# Editing a nanobody against a bacterial response regulator

The starting design was a 126-residue nanobody (VHH), modelled against a DNA-binding response regulator from Pseudomonadota.

Target sequence: MKKIRLWIADDHAVVRNGLCKIANATPDLRVIGESQDGTETLKAIQRKDIDVLLLDLSMPAGGIDLIPLLLNERPGLRILVLSMHTEPQIAARTIKVGASGYITKDAEVVLLISAVREVAGGGHFLEPRLADALLFEHVGSNKPLLSSLTSREREILERFASAESLTSIAASLGCSAKTVSVHKSRLMRKLNIKSNAELFQYAMRHGLGRT

Starting nanobody: QVQLVESGGGSVQAGGSLRLSCAASGNISSFYMAGWFRQAPGKEREGVAALVISTGRTYYADSVKGRFTVSLDNAKNTVYLQMNSLKPEDTALYYCAAIEPSSDLYALVFRGKWYWGQGTQVTVSA

Backbone model:
Amino acid sequence: MKKIRLWIADDHAVVRNGLCKIANATPDLRVIGESQDGTETLKAIQRKDIDVLLLDLSMPAGGIDLIPLLLNERPGLRILVLSMHTEPQIAARTIKVGASGYITKDAEVVLLISAVREVAGGGHFLEPRLADALLFEHVGSNKPLLSSLTSREREILERFASAESLTSIAASLGCSAKTVSVHKSRLMRKLNIKSNAELFQYAMRHGLGRT
Amino acid sequence: QVQLVESGGGSVQAGGSLRLSCAASGNISSFYMAGWFRQAPGKEREGVAALVISTGRTYYADSVKGRFTVSLDNAKNTVYLQMNSLKPEDTALYYCAAIEPSSDLYALVFRGKWYWGQGTQVTVSA
Repeated sequence: MKKIRLWIADDHAVVRNGLCKIANATPDLRVIGESQDGTETLKAIQRKDIDVLLLDLSMPAGGIDLIPLLLNERPGLRILVLSMHTEPQIAARTIKVGASGYITKDAEVVLLISAVREVAGGGHFLEPRLADALLFEHVGSNKPLLSSLTSREREILERFASAESLTSIAASLGCSAKTVSVHKSRLMRKLNIKSNAELFQYAMRHGLGRT
Repeated sequence: QVQLVESGGGSVQAGGSLRLSCAASGNISSFYMAGWFRQAPGKEREGVAALVISTGRTYYADSVKGRFTVSLDNAKNTVYLQMNSLKPEDTALYYCAAIEPSSDLYALVFRGKWYWGQGTQVTVSA
């Protein structure tokens, strides 16, 4: 049986030790390493073959903004956020910036294991109560998946809608064309859009292009 | 196409009660969540009360907790909103809505397909 390779990013030793105990007691899970801040975590995802990153939001050089940076370096990375926060708004922001799942640190061990397995299999995980609360809060709005885009993804979409080439966008943002292409692929996946024509039409419908 | 048809709206004095009904043309038990939403003139549409069909778990806006009750009658294929102790600020066009299930909760929340009724007017006079 192939084991899911976990990386634990959390600055609290008690949390890391508890997660290791859970993984050691679980036949299909293996912790392959730990980090205590965002810098170590960025380095780890470049050098290690990680299936699921368990990411705390409150560690140094961390937070929700670390998620886009991690995905920029490794676009296929699967991130399951562990958080003390139970507010649906925080969970929504975390998922919108590209996390594969969100679970609270007080969740039952069985639920955590289930979340890891779902995320490792390419799915997304939200606790049902958080999902239901988000549905209730967002009902009545056909608000687009635009709120799920990171600041960088939204900027790229807006410039694309203004008919800038990927090369021009890259120059304007001070990054490589490859980096812009990675961000564009992620935003298209988030929006469930498969072509440039479809993306342009989506952007126009949402008023994102400059006249 | 699934249609949702509201009925039971009308005018009532403050402190009164009304019961809204939402009849579905398709099988309401096949949806993930069904509920009631309202829009007063000049305001954004807001959630009032909803239930998760498979579990029966309910959600209410803070402004209506303790006064309104959402319920489902599977045999009649109908979602109800019992509105008690009505206030003038409850005056609005009330919509029934339901969302199709998805195996992926992320897709459900962010890309889910909602069906909406045409609305029924509730007017509460002082």

Residues are numbered sequentially along each chain, without an antibody numbering scheme. All structures and outcomes here were computed rather than measured, with each effect judged by comparing the scores of predicted interfaces.

The nanobody sat around a helical stretch of the target. Its Y32 (CDR1) and Y59 (CDR2) hydrogen-bonded to target D132, while its M33, L108, V109 and W114 gathered around target L135. CDR3 residues Y106 and F110 reached target I95, and framework residues F37 and W116 rested against target V139. This design was the first incumbent, the running best on which each step was made.

## 1. L105R

L105R, in CDR3, left predicted affinity about the same. Arginine lay against target P128 and A131 as leucine had, suggesting that its aliphatic stem could do a similar job. Binder Y59 lost its hydrogen bond to target D132, and the edit was not kept.

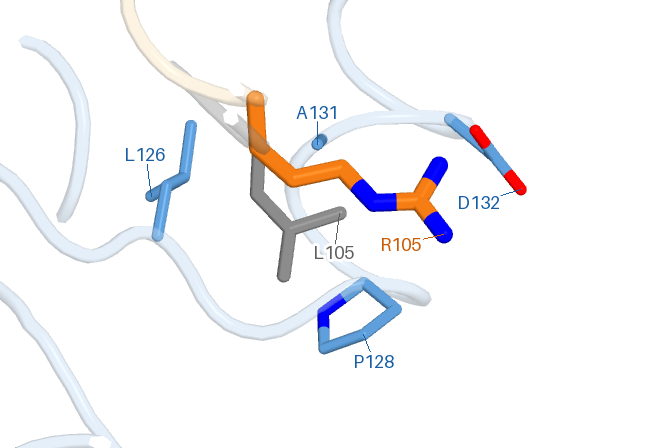
L105R beside target P128 and A131, with the old side chain gray, the new one orange and target residues blue. Dashes in these pictures mark polar contacts in a single prediction; the text follows the consensus of the predictions, so the two can differ.

## 2. Y32H/M33Y/V109E

Y32H/M33Y/V109E gave a far poorer predicted binder, which could not be placed reliably on the target. All three original side chains had touched target L135. Putting a glutamate into that hydrophobic patch was plausibly costly, but the two CDR1 edits may have contributed as well.

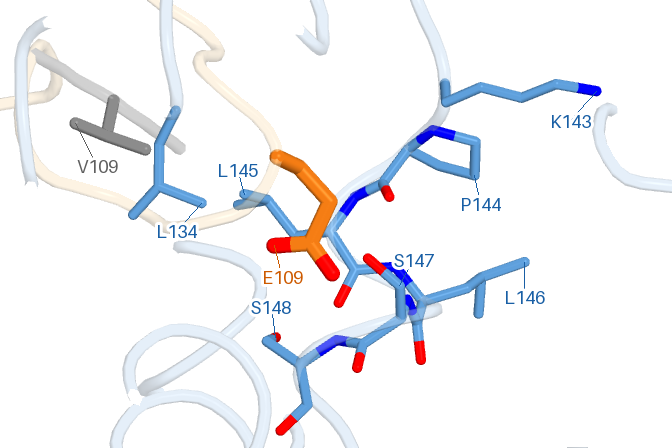
V109E laid onto the earlier pose, near target L134, P144 and L145.

## 3. Y32I

On its own, Y32I was strongly disfavored by the calculation. Tyrosine had hydrogen-bonded to target D132 and leaned on L135, whereas the isoleucine variant had no dependable binding position. A short, branched side chain apparently could not stand in for the ring in CDR1.

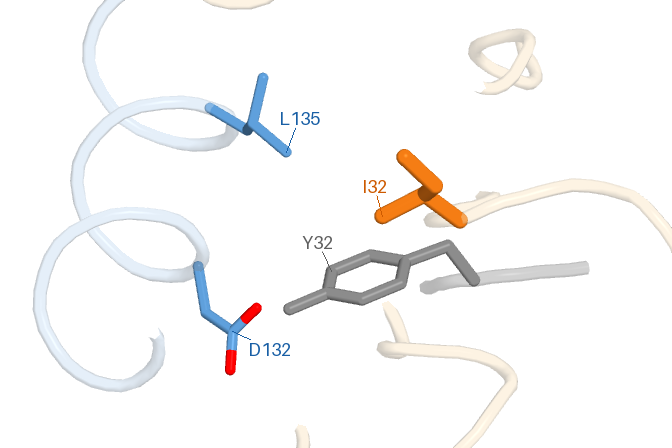
Y32I with target D132 and L135.

## 4. Y32N/Y59W/L108Y

The combination Y32N/Y59W/L108Y was far inferior by the score. It removed the tyrosines that had bonded to target D132 and enlarged a CDR3 side chain beside target L135. No trustworthy arrangement emerged. Losing the ring at binder position 32 may have been enough, though the edits were not separated.

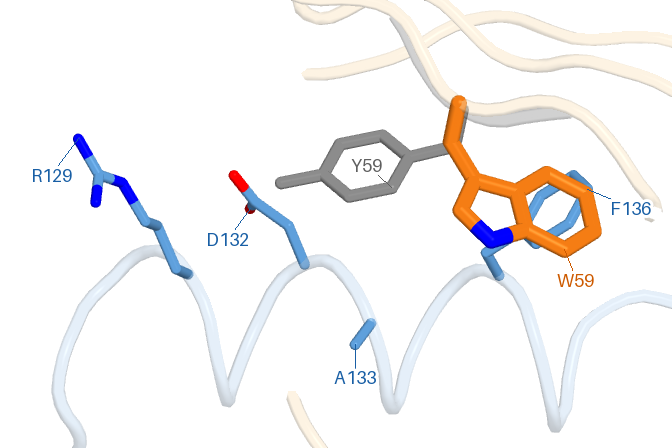
Y59W laid onto the earlier pose, near target D132, A133 and F136.

## 5. I99L

The calculation was indifferent to I99L. In CDR3, isoleucine had only grazed target L135, and leucine settled against it more fully. Binder W114 lost its own contact with that residue, so the changes may have cancelled out. The incumbent stayed.

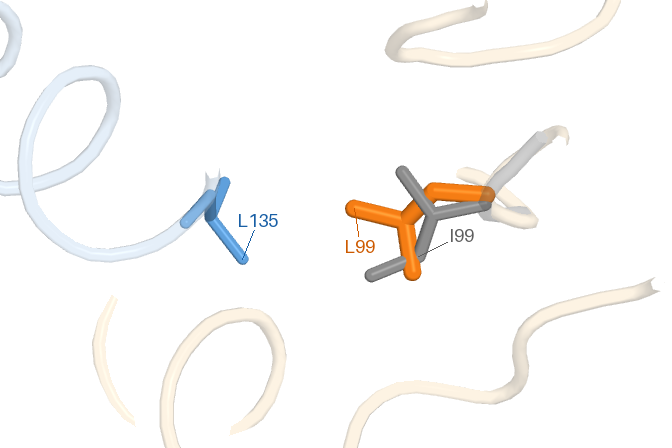
I99L beside target L135, with the old binder laid onto the new pose.

## 6. R57K/D104N/Y106F

Predicted affinity hardly moved with R57K/D104N/Y106F, and the edits were set aside. In CDR2, R57 had sat near the like-charged target R129, while lysine found no lasting partner. In CDR3, N104 brushed target E118 and H124, and F106 kept the tyrosine's contacts with target I95 and H124. The nanobody shifted without a net benefit.

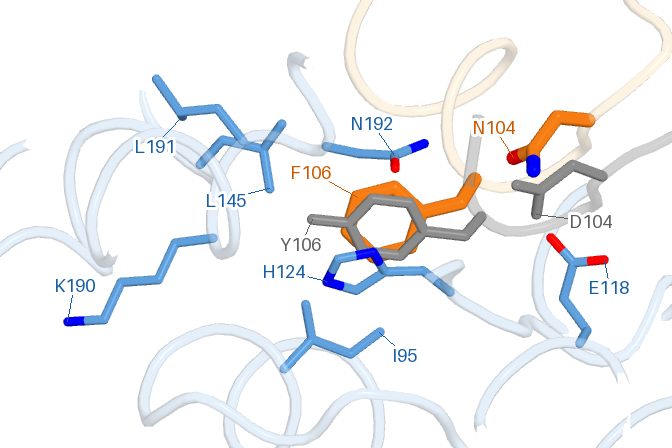
Y106F and D104N near target I95, E118 and H124.

## 7. R57Y/Y106E/F110W

R57Y/Y106E/F110W was predicted to weaken binding, and the variant's placement was uncertain. The incumbent's rings at 106 and 110 had both met target I95. Swapping one for a charge and enlarging the other may have spoiled that fit, outweighing any relief from removing the arginine near target R129.

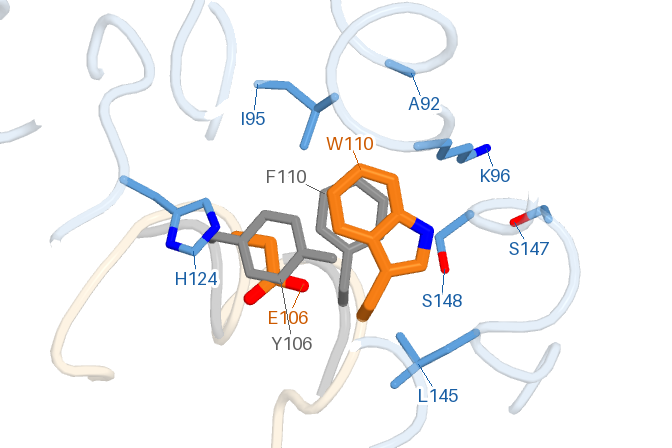
F110W and Y106E laid onto the earlier pose, near target I95, K96 and H124.

## 8. R111L

R111L came out level by the score. The CDR3 arginine had made no steady contact, whereas leucine reached target L146, and binder E44 met target N142. The added contacts brought no evident advantage, so the starting design remained the incumbent.

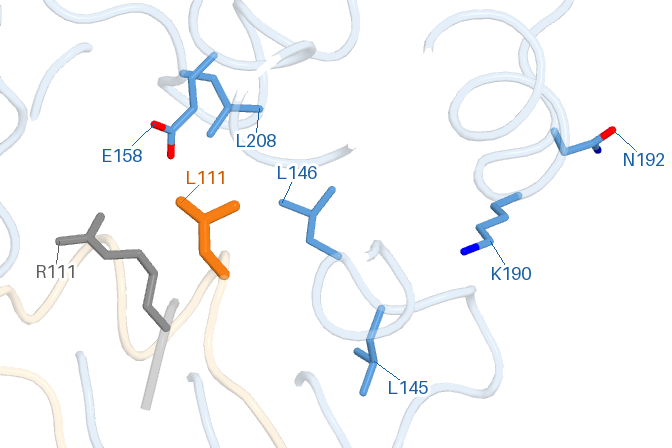
R111L near target L145, L146 and N192.

## 9. Y32F

With Y32F, predicted binding was essentially unchanged. Phenylalanine gave up the hydrogen bond to target D132 but still lay against D132 and L135, and binder Y59 picked up target A133. Set beside Y32I, this suggested that the ring mattered more than its hydroxyl. The edit was not carried forward.

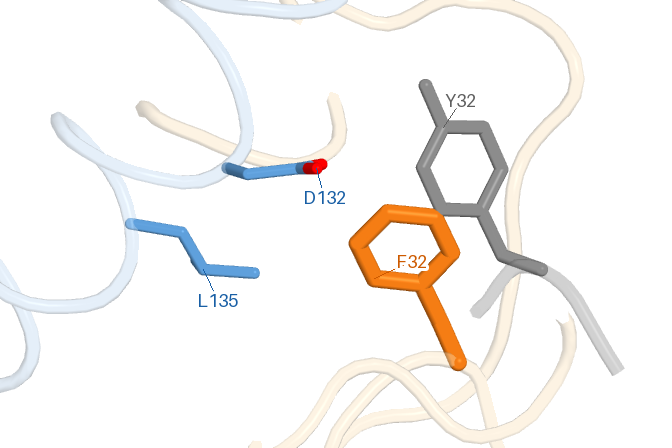
Y32F with target D132 and L135.

## 10. F110Y

F110Y made a better predicted binder and became the incumbent. The CDR3 ring stayed on target I95 but left K96, while binder D104 came close to the like-charged target E118. These contacts did not explain the gain.

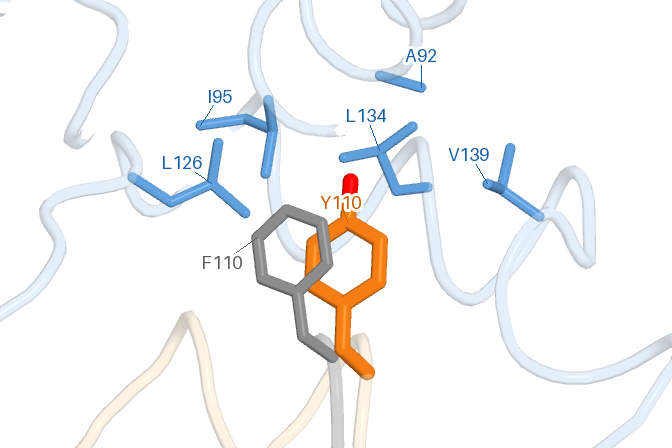
F110Y near target A92, I95 and L134, with the old binder laid onto the new pose.

## 11. S54K/L105H/A107R

The calculation favored S54K/L105H/A107R, and all three edits were carried forward. Histidine kept the leucine's contacts with target P128 and A131. Neither position 54 in CDR2 nor 107 in CDR3 engaged the target steadily, before or after.

Elsewhere, binder I99 met target L135, and binder Y59 gained target A133 while losing its hydrogen bond to D132. A subtle resettling may have helped, but no single edit could be credited.

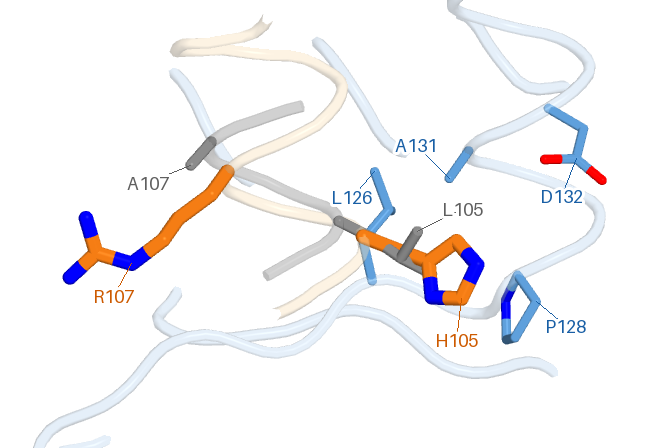
L105H and A107R with target P128 and A131, the old binder laid onto the new pose.

## 12. Y59V/Y106H/L108I

Predicted affinity was much lower after Y59V/Y106H/L108I. The smaller V59 no longer reached target D132, H106 hydrogen-bonded to target E118, and residue 108 moved from target L135 to the patch around I95 and F125. As the nanobody shifted, its Y32 lost target L135 and its H105 lost target P128 and A131. The new contacts apparently could not compensate for the disturbed hold on the helix.

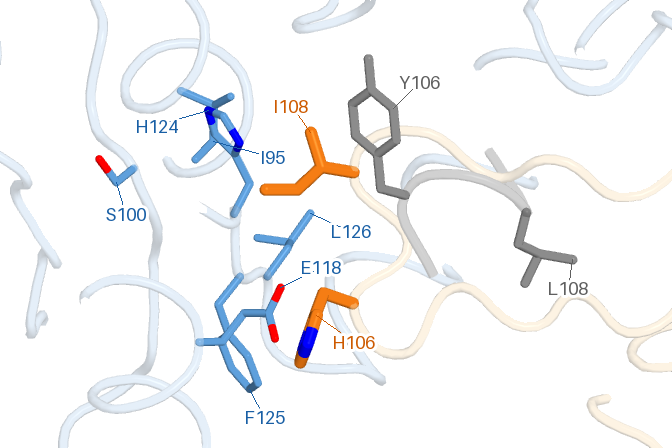
Y106H and L108I near target I95, E118 and F125, with the old binder laid onto the new pose.

## 13. D104N/Y106F/R111N

D104N/Y106F/R111N was superior by the score and took over as the incumbent. Where D104 had faced target E118 with a like charge, the neutral asparagine hydrogen-bonded to it and to the backbone of target H124. Y106 had touched only target H124, but F106 nestled among I95, H124, F125, L126, L145 and N192, a largely hydrophobic site that would suit a ring without a hydroxyl.

Binder N111 bonded to the backbone of target L191, lay against Y202 and used its own backbone to bond to target R205. The inherited R107 now formed a salt bridge with target E198. D104N and Y106F had brought no gain alongside R57K in step 6, so the benefit probably depended on R111N, the edits adopted in between, or both.

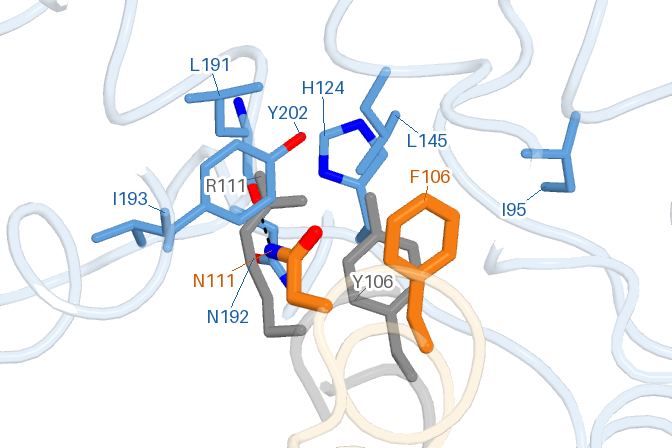
Y106F and R111N near target H124, L191, N192 and Y202, with the old binder laid onto the new pose.

## 14. Y110F

The reversion Y110F was predicted to weaken binding. Tyrosine had touched target I95, G140, P144 and L145, and phenylalanine retained only I95. Binder W114 and W116 also slid from target H138 to V139. In agreement with step 10, the hydroxyl seemed to help seat CDR3, although no hydrogen bond to the target accounted for it. Tyrosine stayed.

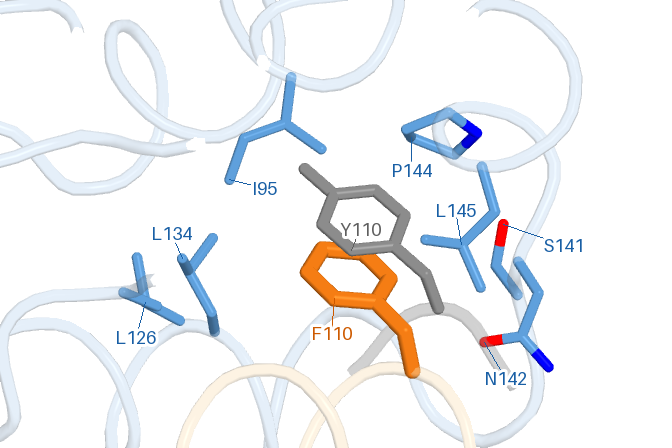
Y110F near target I95, P144 and L145.

## 15. Y32F/F106G/L108E

Y32F/F106G/L108E was heavily disfavored by the calculation, which found no convincing placement. Glycine removed the ring that had filled the site by target H124 and L126, and glutamate put a charge where leucine had met target L135. Since Y32F alone had been tolerated earlier, the CDR3 edits were the likelier causes.

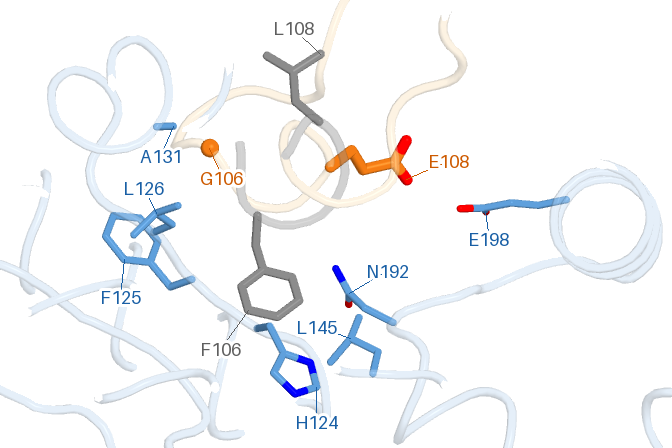
F106G and L108E laid onto the earlier pose, near target H124, L126 and A131.

## 16. M33F/F106L/L108W

A much poorer predicted binder came from M33F/F106L/L108W. Of the ring's target partners, L106 kept only I95 and H124. The bulkier F33 and W108 still touched target L135, but the nanobody moved and its N104 lost the hydrogen bonds to target E118 and H124. All three replacements were hydrophobic, which suggested that size and shape mattered too.

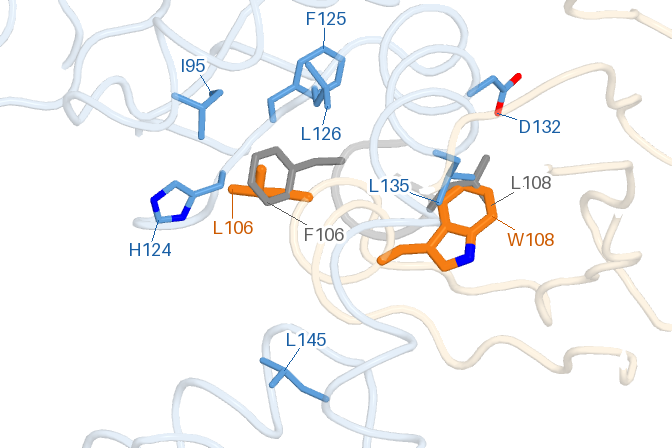
F106L and L108W near target I95, H124 and L135.

## 17. Y32L/N104V/N111S

Y32L/N104V/N111S lowered predicted affinity sharply and left the binding position unresolved. Leucine removed the ring beside target D132, valine could not reproduce the side-chain hydrogen bonding near target E118, and serine may have been too short to reach target L191. Any of these could have contributed.

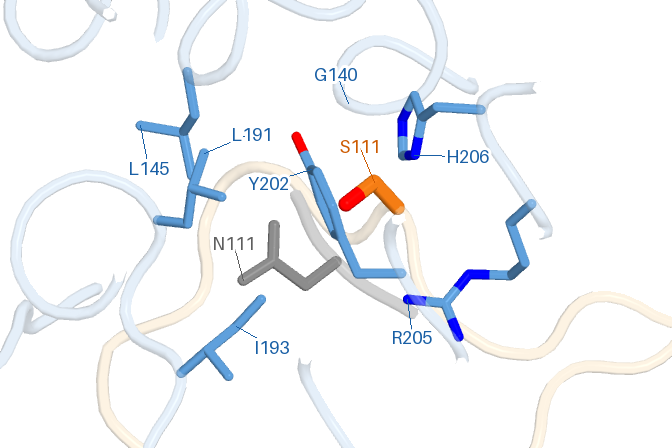
N111S laid onto the earlier pose, near target L191, Y202 and R205.

## 18. H105N

The single edit H105N was far inferior by the score. Asparagine kept target A131 and hydrogen-bonded to the backbone of L126, but lost P128. The pose changed, with binder F106 leaving target L145 and N192, and binder R107 losing its salt bridge to target E198. Leucine, arginine and histidine had all reached target P128, so covering that proline may have helped hold the loop in place.

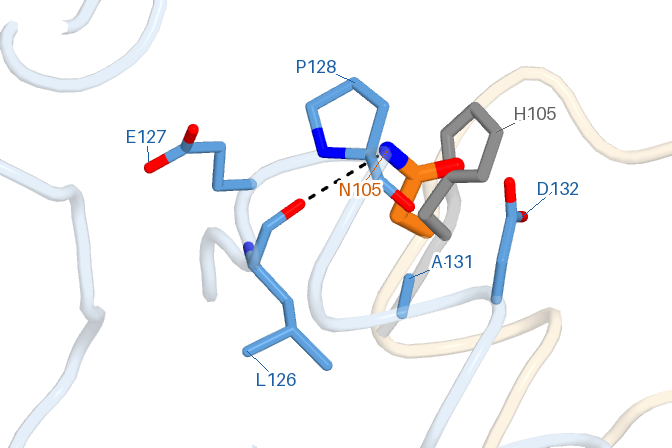
H105N near target L126, P128 and A131.

## The resulting design

The best design was the incumbent from step 13. It carried S54K/D104N/L105H/Y106F/A107R/F110Y/R111N and was a far better predicted binder than the start, with a confidently modelled interface.

Final nanobody: QVQLVESGGGSVQAGGSLRLSCAASGNISSFYMAGWFRQAPGKEREGVAALVIKTGRTYYADSVKGRFTVSLDNAKNTVYLQMNSLKPEDTALYYCAAIEPSSNHFRLVYNGKWYWGQGTQVTVSA

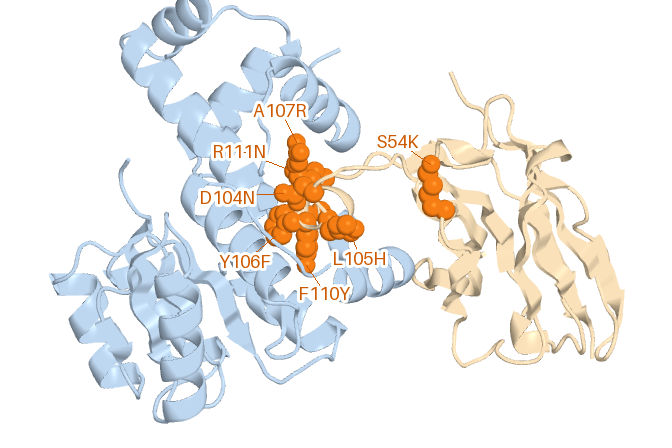
The whole final complex, with the target pale blue, the binder pale orange and side chains that differ from the start as orange spheres.

## What this target wants from a binder

The predictions favored a close, mostly hydrophobic fit around target L135, supplied by binder Y32, M33, L108, V109 and W114, with Y59 alongside on target D132 and F136. Binder position 32 appeared to need a ring like that of tyrosine or phenylalanine, while individual hydrogen bonds to target D132 were dispensable.

In CDR3, they favored phenylalanine at 106 in the site around target H124 and L126, tyrosine over phenylalanine at 110, and a side chain at 105, such as histidine, that covered target P128. Around this core, the best design placed a neutral N104 by target E118, a positive R107 by target E198 and a hydrogen-bonding N111 by target L191. Apart from Y110, these residues arrived in groups, so their separate contributions remained uncertain.

The calculation disfavored variants with aliphatic or small polar residues at binder position 32, glutamate at 106, 108 or 109, a smaller residue at 106, or extra bulk at 33 and 108, though most of that evidence came from combined edits. It also argued against gaining a local hydrogen bond at the cost of displacing the rest of CDR3.